A helical surface that mixes carboxylates with hydrocarbon side chains poses an awkward chemical problem: a binder must cover the nonpolar groups while compensating any charges it screens from water. Such a site occurs on a DUF3562 domain-containing protein from Micrococcaceae, the target of the nanobody (VHH) variants compared here. All structures and outcomes described are model predictions rather than experimental findings.

Target sequence: MLKRTEAQAIAAAVDRLAERFPDEPRSVVEDVVAEEYSLLDGCRVRDYVAILVERGARRRLVRRQLSADFASVPGGSPGAA

Starting nanobody: QWQLVESGGGLVQAGGSLRLSCTASGFTSSISLMGWYRQTAGNEREWVALILRSGSIRYADSVKGRFTISRDNAKNTVYLQMNSLKPEDTAVYYCTALTFEGGIRLVRYWGQGTPVTVSS

Here is the predicted structure of the unmutated complex.
């Protein structure tokens, strides 16, 4: 098995996320990934960093998508009867 | 050629304040994230405050409520206002930037570091 560098693995995660969220600008995907990556700098065991970054970024992008979809639905404001 | 130029460090008494600044220039890729890390003797660098291109901000728990990060996009400069400083905040503070070069490579850049000493 060929081992990617951490930097290459993170960039590959951006590609997968951009494919999964085609309505998100790539720059937004990059920014969310950069944030998640930086939050894990304190982690001493690096083997799973790219997996954790992708998972965290995915959760953030899902959350963004739900907010956008909610805003697009007629009468979709929180609290609407 | 890229630069991250830091300033504002120094010696201050506990309870005091300092304002750090970092100006980015010469970057060919858009910067996804800028922020501040710090390093104490014998330890690895740790993140302190991060600001995304979008304006989203994160703080380490140890500095929440005391430190404020901000950005002047026109000057490509980030600031760290450090209030209610404690001796535990003594460290070398590093500006950082993250980019995605050519869409295929995450690259992290570091400033030279600016020492902050908080005396008790």
């Amino acid at each position: 098995m060929l081992k990617r560098t951490e930097a290459q693995a993170i960039a590959a995660a951006v590609d997968r996320l951009a494919e999964r969220f085609p309505d998100e600008p790539r720059s937004v995907v990059e920014d969310v990934v950069a944030e998640e990556y930086s939050l894990l700098d304190g982690c001493r065991v690096r083997d799973y960093v790219a997996i954790l970054v992708e998972r965290g970024a995915r959760r953030r992008l899902v959350r963004r998508q739900l907010s956008a979809d909610f805003a697009s639905v007629p009468g979709g404001s929180p609290g609407a009867a | 050629q890229w630069q991250l130029v830091e300033s504002g460090g120094g010696l201050v008494q506990a309870g005091g304040s300092l304002r750090l600044s970092c100006t980015a220039s010469g970057f060919t890729s858009s910067i996804s994230l800028m922020g501040w890390y710090r390093q104490t003797a014998g330890n690895e660098r740790e993140w302190v405050a991060l600001i995304l291109r979008s304006g989203s901000i994160r703080y380490a728990d140890s500095v929440k409520g005391r430190f404020t990060i901000s950005r002047d996009n026109a000057k490509n400069t980030v600031y760290l206002q450090m209030n209610s400083l404690k001796p535990e905040d003594t460290a070398v503070y590093y500006c950082t930037a993250l980019t995605f070069e050519g869409g295929i490579r995450l690259v992290r850049y570091w400033g030279q570091g600016t020492p902050v000493t908080v005396s008790s």

Numbering runs sequentially along each chain and follows no antibody scheme. Each step mutates the current lead, the best design up to that point.

## Step 1: I104V

Binder Ile104, in CDR3, only grazes target Ala11. For the I104V variant, predicted binding to the target persists unchanged. Valine makes the same glancing contact, so the extra carbon of isoleucine seems to contribute little. The starting design remains the current lead.

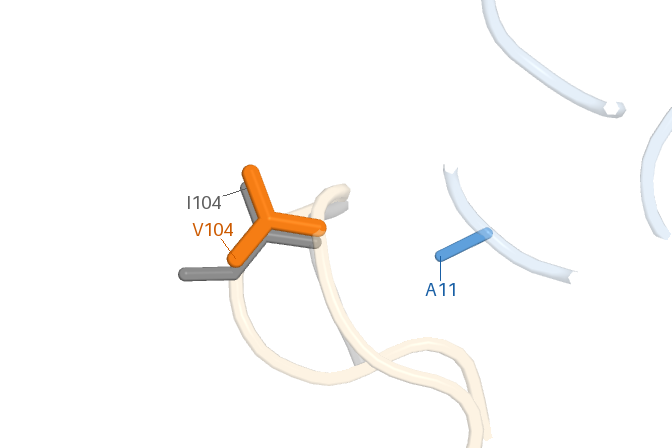
I104V beside target Ala11, with the old side chain gray, the new one orange and the target blue. In every panel, a dashed line is a polar contact in that particular model; only those that persist from model to model count as bonds in the text.

## Step 2: R53Y

Binder Arg53, in CDR2, forms salt bridges with target Glu30 and Asp31 and a hydrogen bond to the Ser27 backbone. With R53Y on the binder, predicted affinity decreases sharply relative to the current lead. The variant cannot be placed reliably on the target, plausibly because tyrosine offers the carboxylates no countercharge.

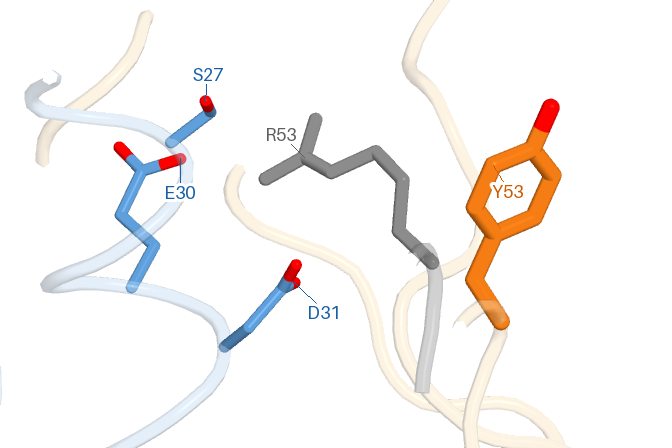
R53Y with target Ser27, Glu30 and Asp31.

## Step 3: I104S

This mutation puts a small hydroxyl side chain where binder Ile104 brushes target Ala11. For the I104S variant, we'd expect binding to be stronger than the current lead's. Serine rests against target Val14 and hydrogen-bonds to Arg26 and Glu30, although binder Arg53 lets go of target Ser27. A polar residue probably suits these charged surroundings better than a hydrocarbon. I104S is carried forward.

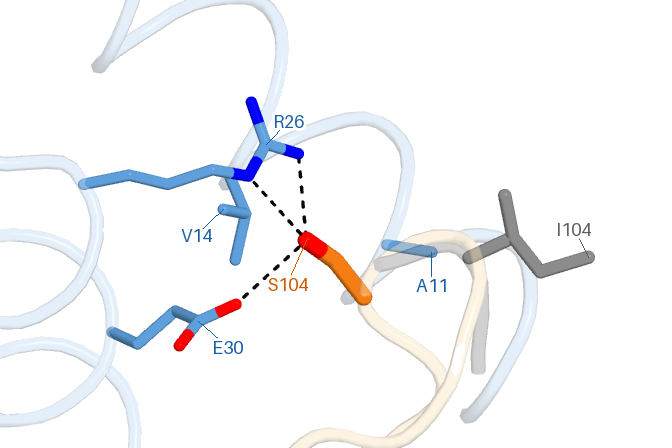
I104S among target Ala11, Val14, Arg26 and Glu30.

## Step 4: F100K

Binder Phe100, in CDR3, lies across target Val14, Glu30, Val33 and Ala34. For the F100K variant, predicted binding deteriorates severely. No dependable bound structure emerges. Lysine could in principle pair with Glu30, but its flexible, charged chain is probably a poor cover for this mostly nonpolar patch.

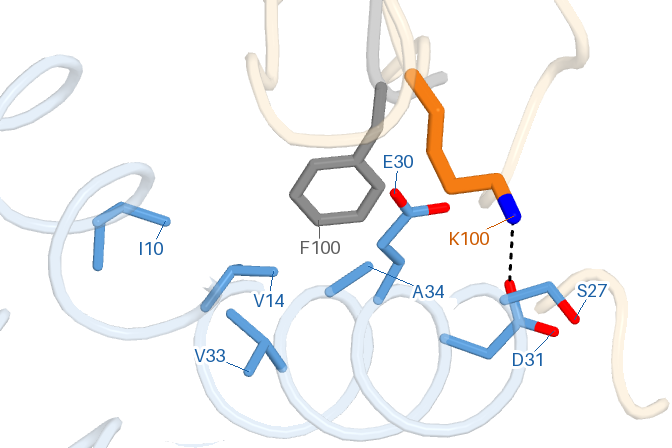
F100K with nearby target residues, including Val14, Glu30, Val33 and Ala34.

## Step 5: R58F

Binder Arg58, in CDR2, pairs with target Glu35 and touches Leu39, but sits near the like charge of target Arg60. With R58F, computed affinity decreases relative to the current lead. The ring still contacts Glu35 and Leu39, but the salt bridge is gone. That ion pair appears to be worth more than any relief from repulsion.

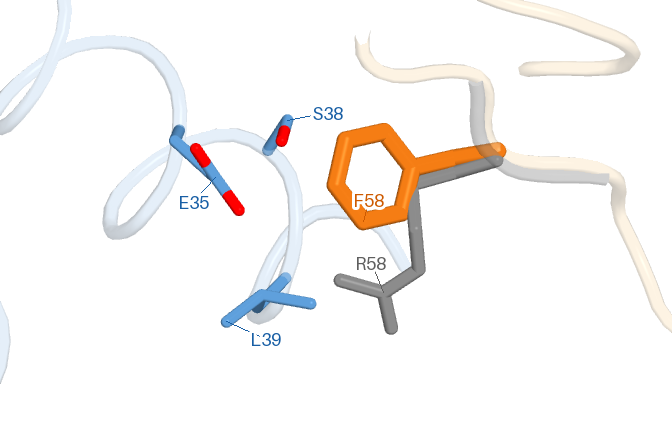
R58F near target Glu35, Ser38 and Leu39, with the old binder superimposed on the new pose.

## Step 6: R53E

In the current lead, binder Arg53 lies against target Asp31 and forms a salt bridge with it. For the R53E variant, we'd expect binding to be much weaker. The bound arrangement is uncertain, but repulsion is a likely cause, since the mutation puts a carboxylate beside target Glu30 and Asp31.

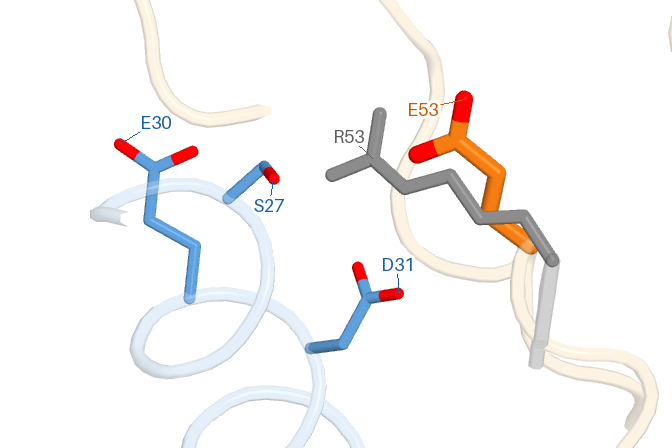
R53E with target Ser27, Glu30 and Asp31.

## Step 7: F100L

Leucine replaces the ring of binder Phe100, which covers the target patch around Val14 and Val33. For the F100L variant, modelled binding deteriorates greatly, and no trustworthy pose is found. Hydrophobicity alone seems insufficient: taken with lysine, this result suggests that the patch needs the broad, flat surface of the ring.

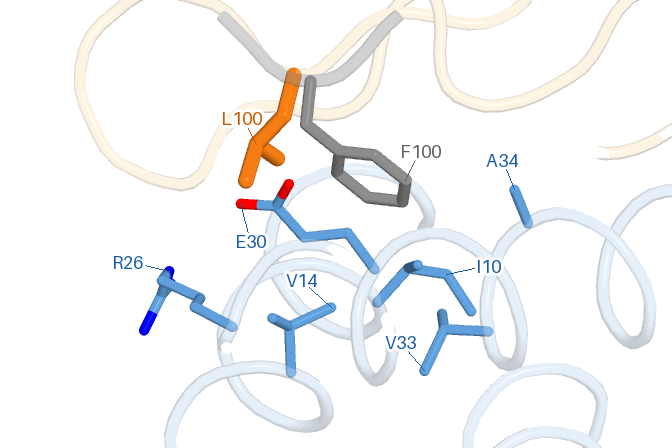
F100L with target Ile10, Val14, Arg26, Glu30, Val33 and Ala34.

## Step 8: S104Q

Binder Ser104 touches target Val14 and hydrogen-bonds to Arg26 and Glu30. With S104Q, predicted affinity roughly matches the current lead's. Glutamine gives up both bonds and merely skims target Ala11. The contacts do not explain the tie, which suggests that polarity here matters more than particular bonds. Serine stays.

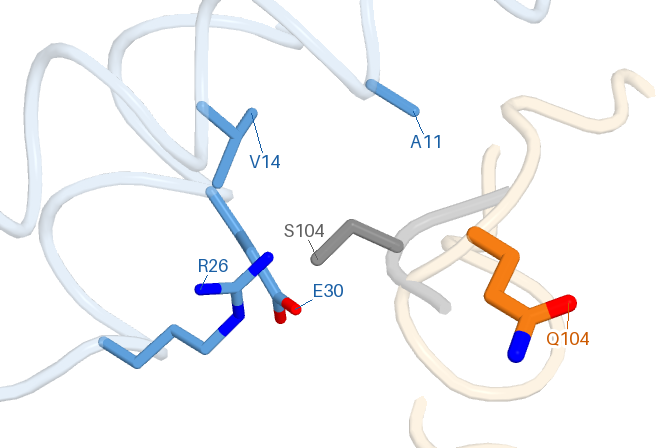
S104Q among target Ala11, Val14, Arg26 and Glu30.

## Step 9: L98I

Binder Leu98, in CDR3, sits against target Ala34. For the L98I variant, we'd expect binding to be much stronger than the current lead's. Isoleucine meets the same alanine. Elsewhere, binder Arg53 regains target Ser27 and the backbone of binder Gly103 bonds to target Arg26, while binder Ser104 loses its hydrogen bonds. Branching nearer the backbone may seat CDR3 better, though the contacts hardly account for so large a gain. L98I joins I104S in the current lead.

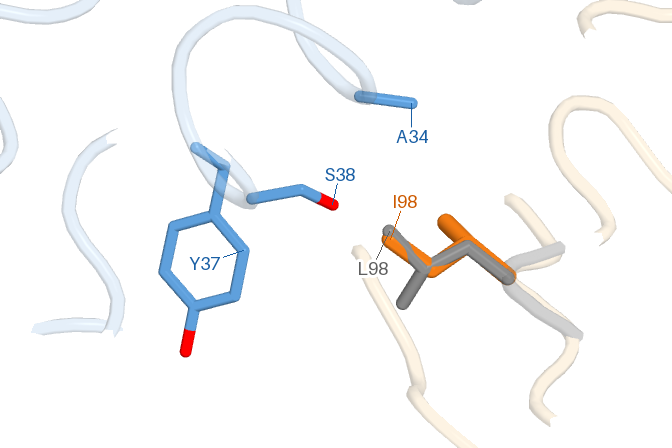
L98I facing target Ala34, Tyr37 and Ser38.

## Step 10: I57T

Binder Ile57, in CDR2, has no lasting contact with the target. For the I57T variant, binding is predicted to persist essentially unchanged. Threonine also makes no steady contact, which probably explains the tolerance despite some shifts elsewhere. The mutation is not kept.

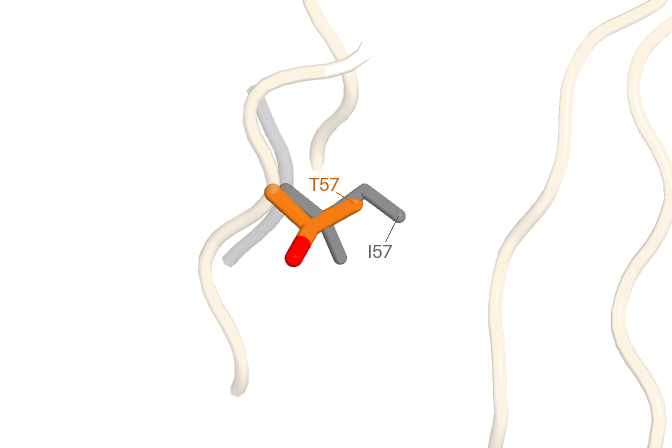
I57T, with no target residue near enough to be drawn.

## Step 11: R53L

Binder Arg53 now engages target Ser27, Glu30 and Asp31 again. With R53L, modelled affinity falls far below the current lead's. Leucine scarcely reaches Asp31, and a new bond from the backbone of binder Ser54 to that aspartate apparently cannot replace the salt bridges.

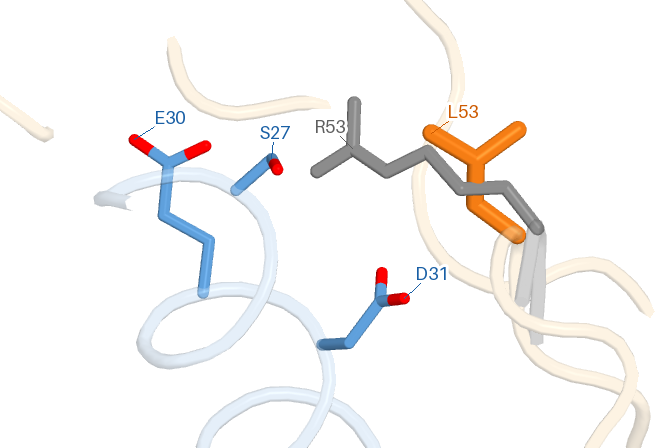
R53L with target Ser27, Glu30 and Asp31.

## Step 12: R53E with Ile98 present

The charge reversal recurs in a lead where binder Arg53 bridges both target Glu30 and Asp31. For this R53E variant, we'd expect far weaker binding. Glutamate is modelled close to the like charge of Asp31. The effects of aromatic, aliphatic and acidic replacements all point to a need for positive charge here.

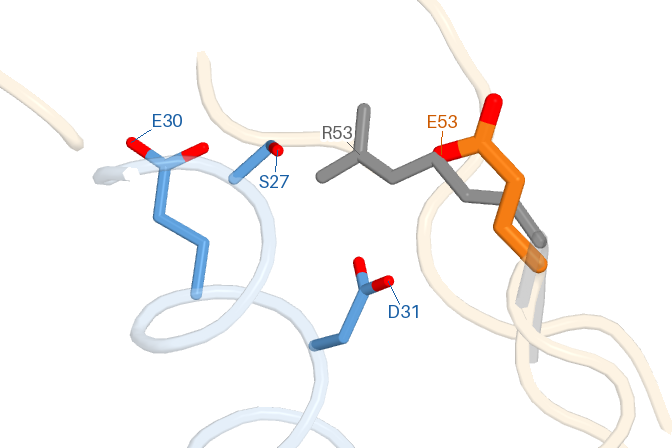
R53E in the Ile98 background, with target Ser27, Glu30 and Asp31.

## Step 13: S32H

Binder Ser32, in CDR1, hydrogen-bonds to target Asp31. For the S32H variant, predicted binding deteriorates. Histidine instead bonds to and leans on target Glu30, which loses its salt bridge with binder Arg53. The larger side chain may win its contact at the expense of a more valuable one.

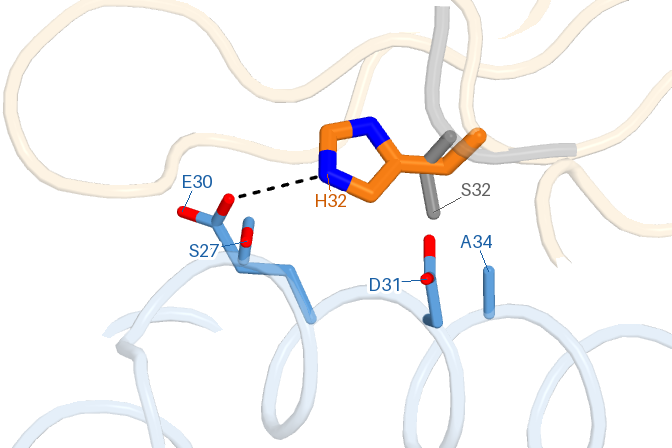
S32H near target Ser27, Glu30, Asp31 and Ala34.

## Step 14: L52N

Binder Leu52, in CDR2, rests on target Asp31 and Glu35. With L52N, computed affinity about matches the current lead's. Asparagine keeps the Asp31 contact and hydrogen-bonds to Glu35, as does binder Ser56. The new bonds may only repay the cost of stripping water from the polar groups. Leucine stays.

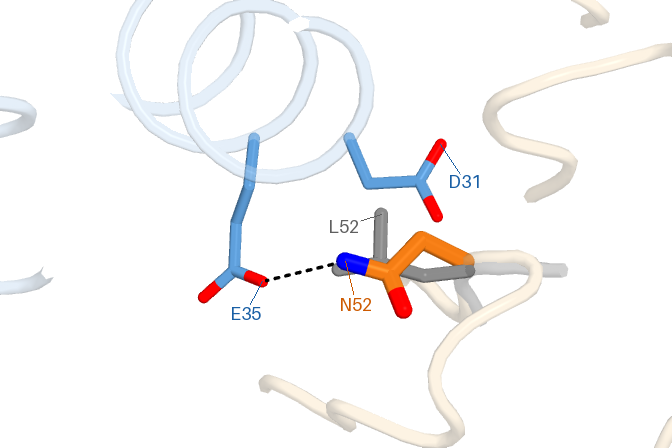
L52N beside target Asp31 and Glu35.

## Step 15: S32V

Valine removes the hydroxyl from binder Ser32, a hydrogen-bond partner of target Asp31. For the S32V variant, we'd expect binding to be weaker than the current lead's. Valine touches target Glu30 and Ala34, but the bond disappears, and binder Leu33, Trp47 and Leu52 lose some packing. The branched side chain may unsettle the surrounding fit.

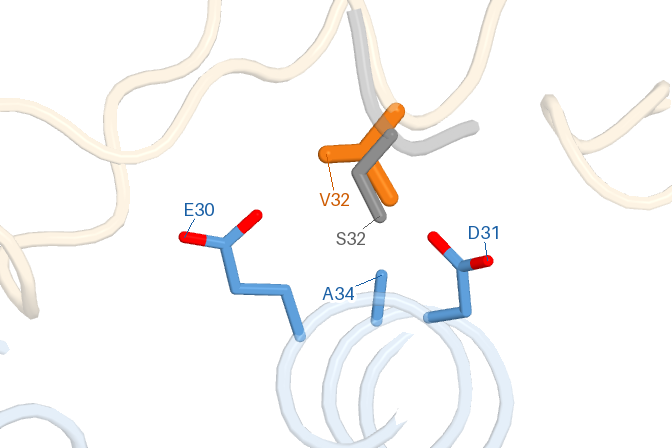
S32V near target Glu30, Asp31 and Ala34.

## Step 16: S32N

Asparagine places an amide where binder Ser32 bonds to target Asp31. For the S32N variant, binding is predicted to deteriorate. The bond to Asp31 survives, yet binder Arg53 loses its salt bridge to target Glu30 and binder Leu52 leaves target Glu35. Histidine, valine and asparagine are all larger than serine, so crowding is a plausible shared cause.

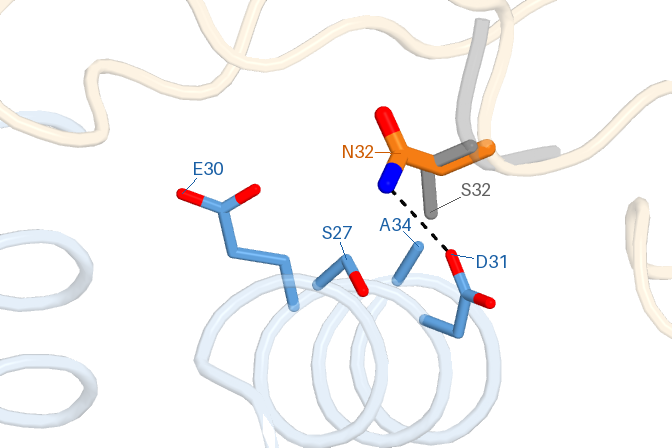
S32N near target Ser27, Glu30, Asp31 and Ala34.

## What the target asks of a binder

The best design is I104S+L98I, which is predicted to bind far better than the starting nanobody.

Final sequence: QWQLVESGGGLVQAGGSLRLSCTASGFTSSISLMGWYRQTAGNEREWVALILRSGSIRYADSVKGRFTISRDNAKNTVYLQMNSLKPEDTAVYYCTAITFEGGSRLVRYWGQGTPVTVSS

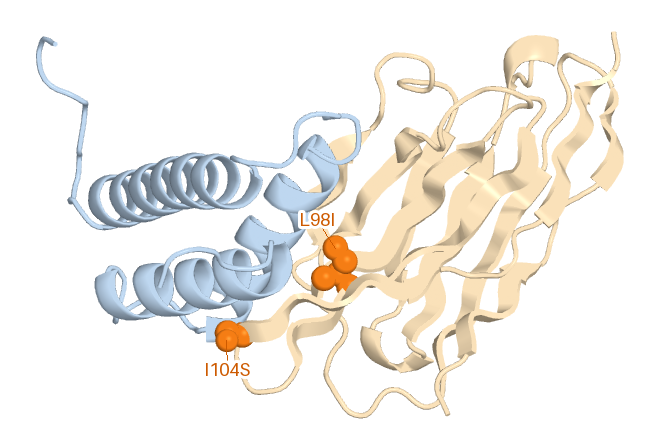
The final complex, with the target pale blue, the binder pale orange and the side chains of I104S+L98I as orange spheres.

The predictions favor positive charge opposite the target's carboxylates, above all binder Arg53 against Glu30 and Asp31, and then binder Arg58 against Glu35. Binder Arg108 and Tyr37 engage target Asp41, though no step tests them. On the nonpolar surface, shape appears decisive: the favored binder residues are phenylalanine at 100, over target Val14, Val33 and Ala34, and isoleucine rather than leucine at 98.

Around this core, the predictions prefer a small hydrogen-bonding serine at binder position 32 and a polar residue at 104, while 52 and 57 tolerate the polar replacements tried. They argue against removing or reversing the charge at 53, giving up the salt bridge at 58, replacing the ring at 100 with a flexible chain, and adding bulk at 32.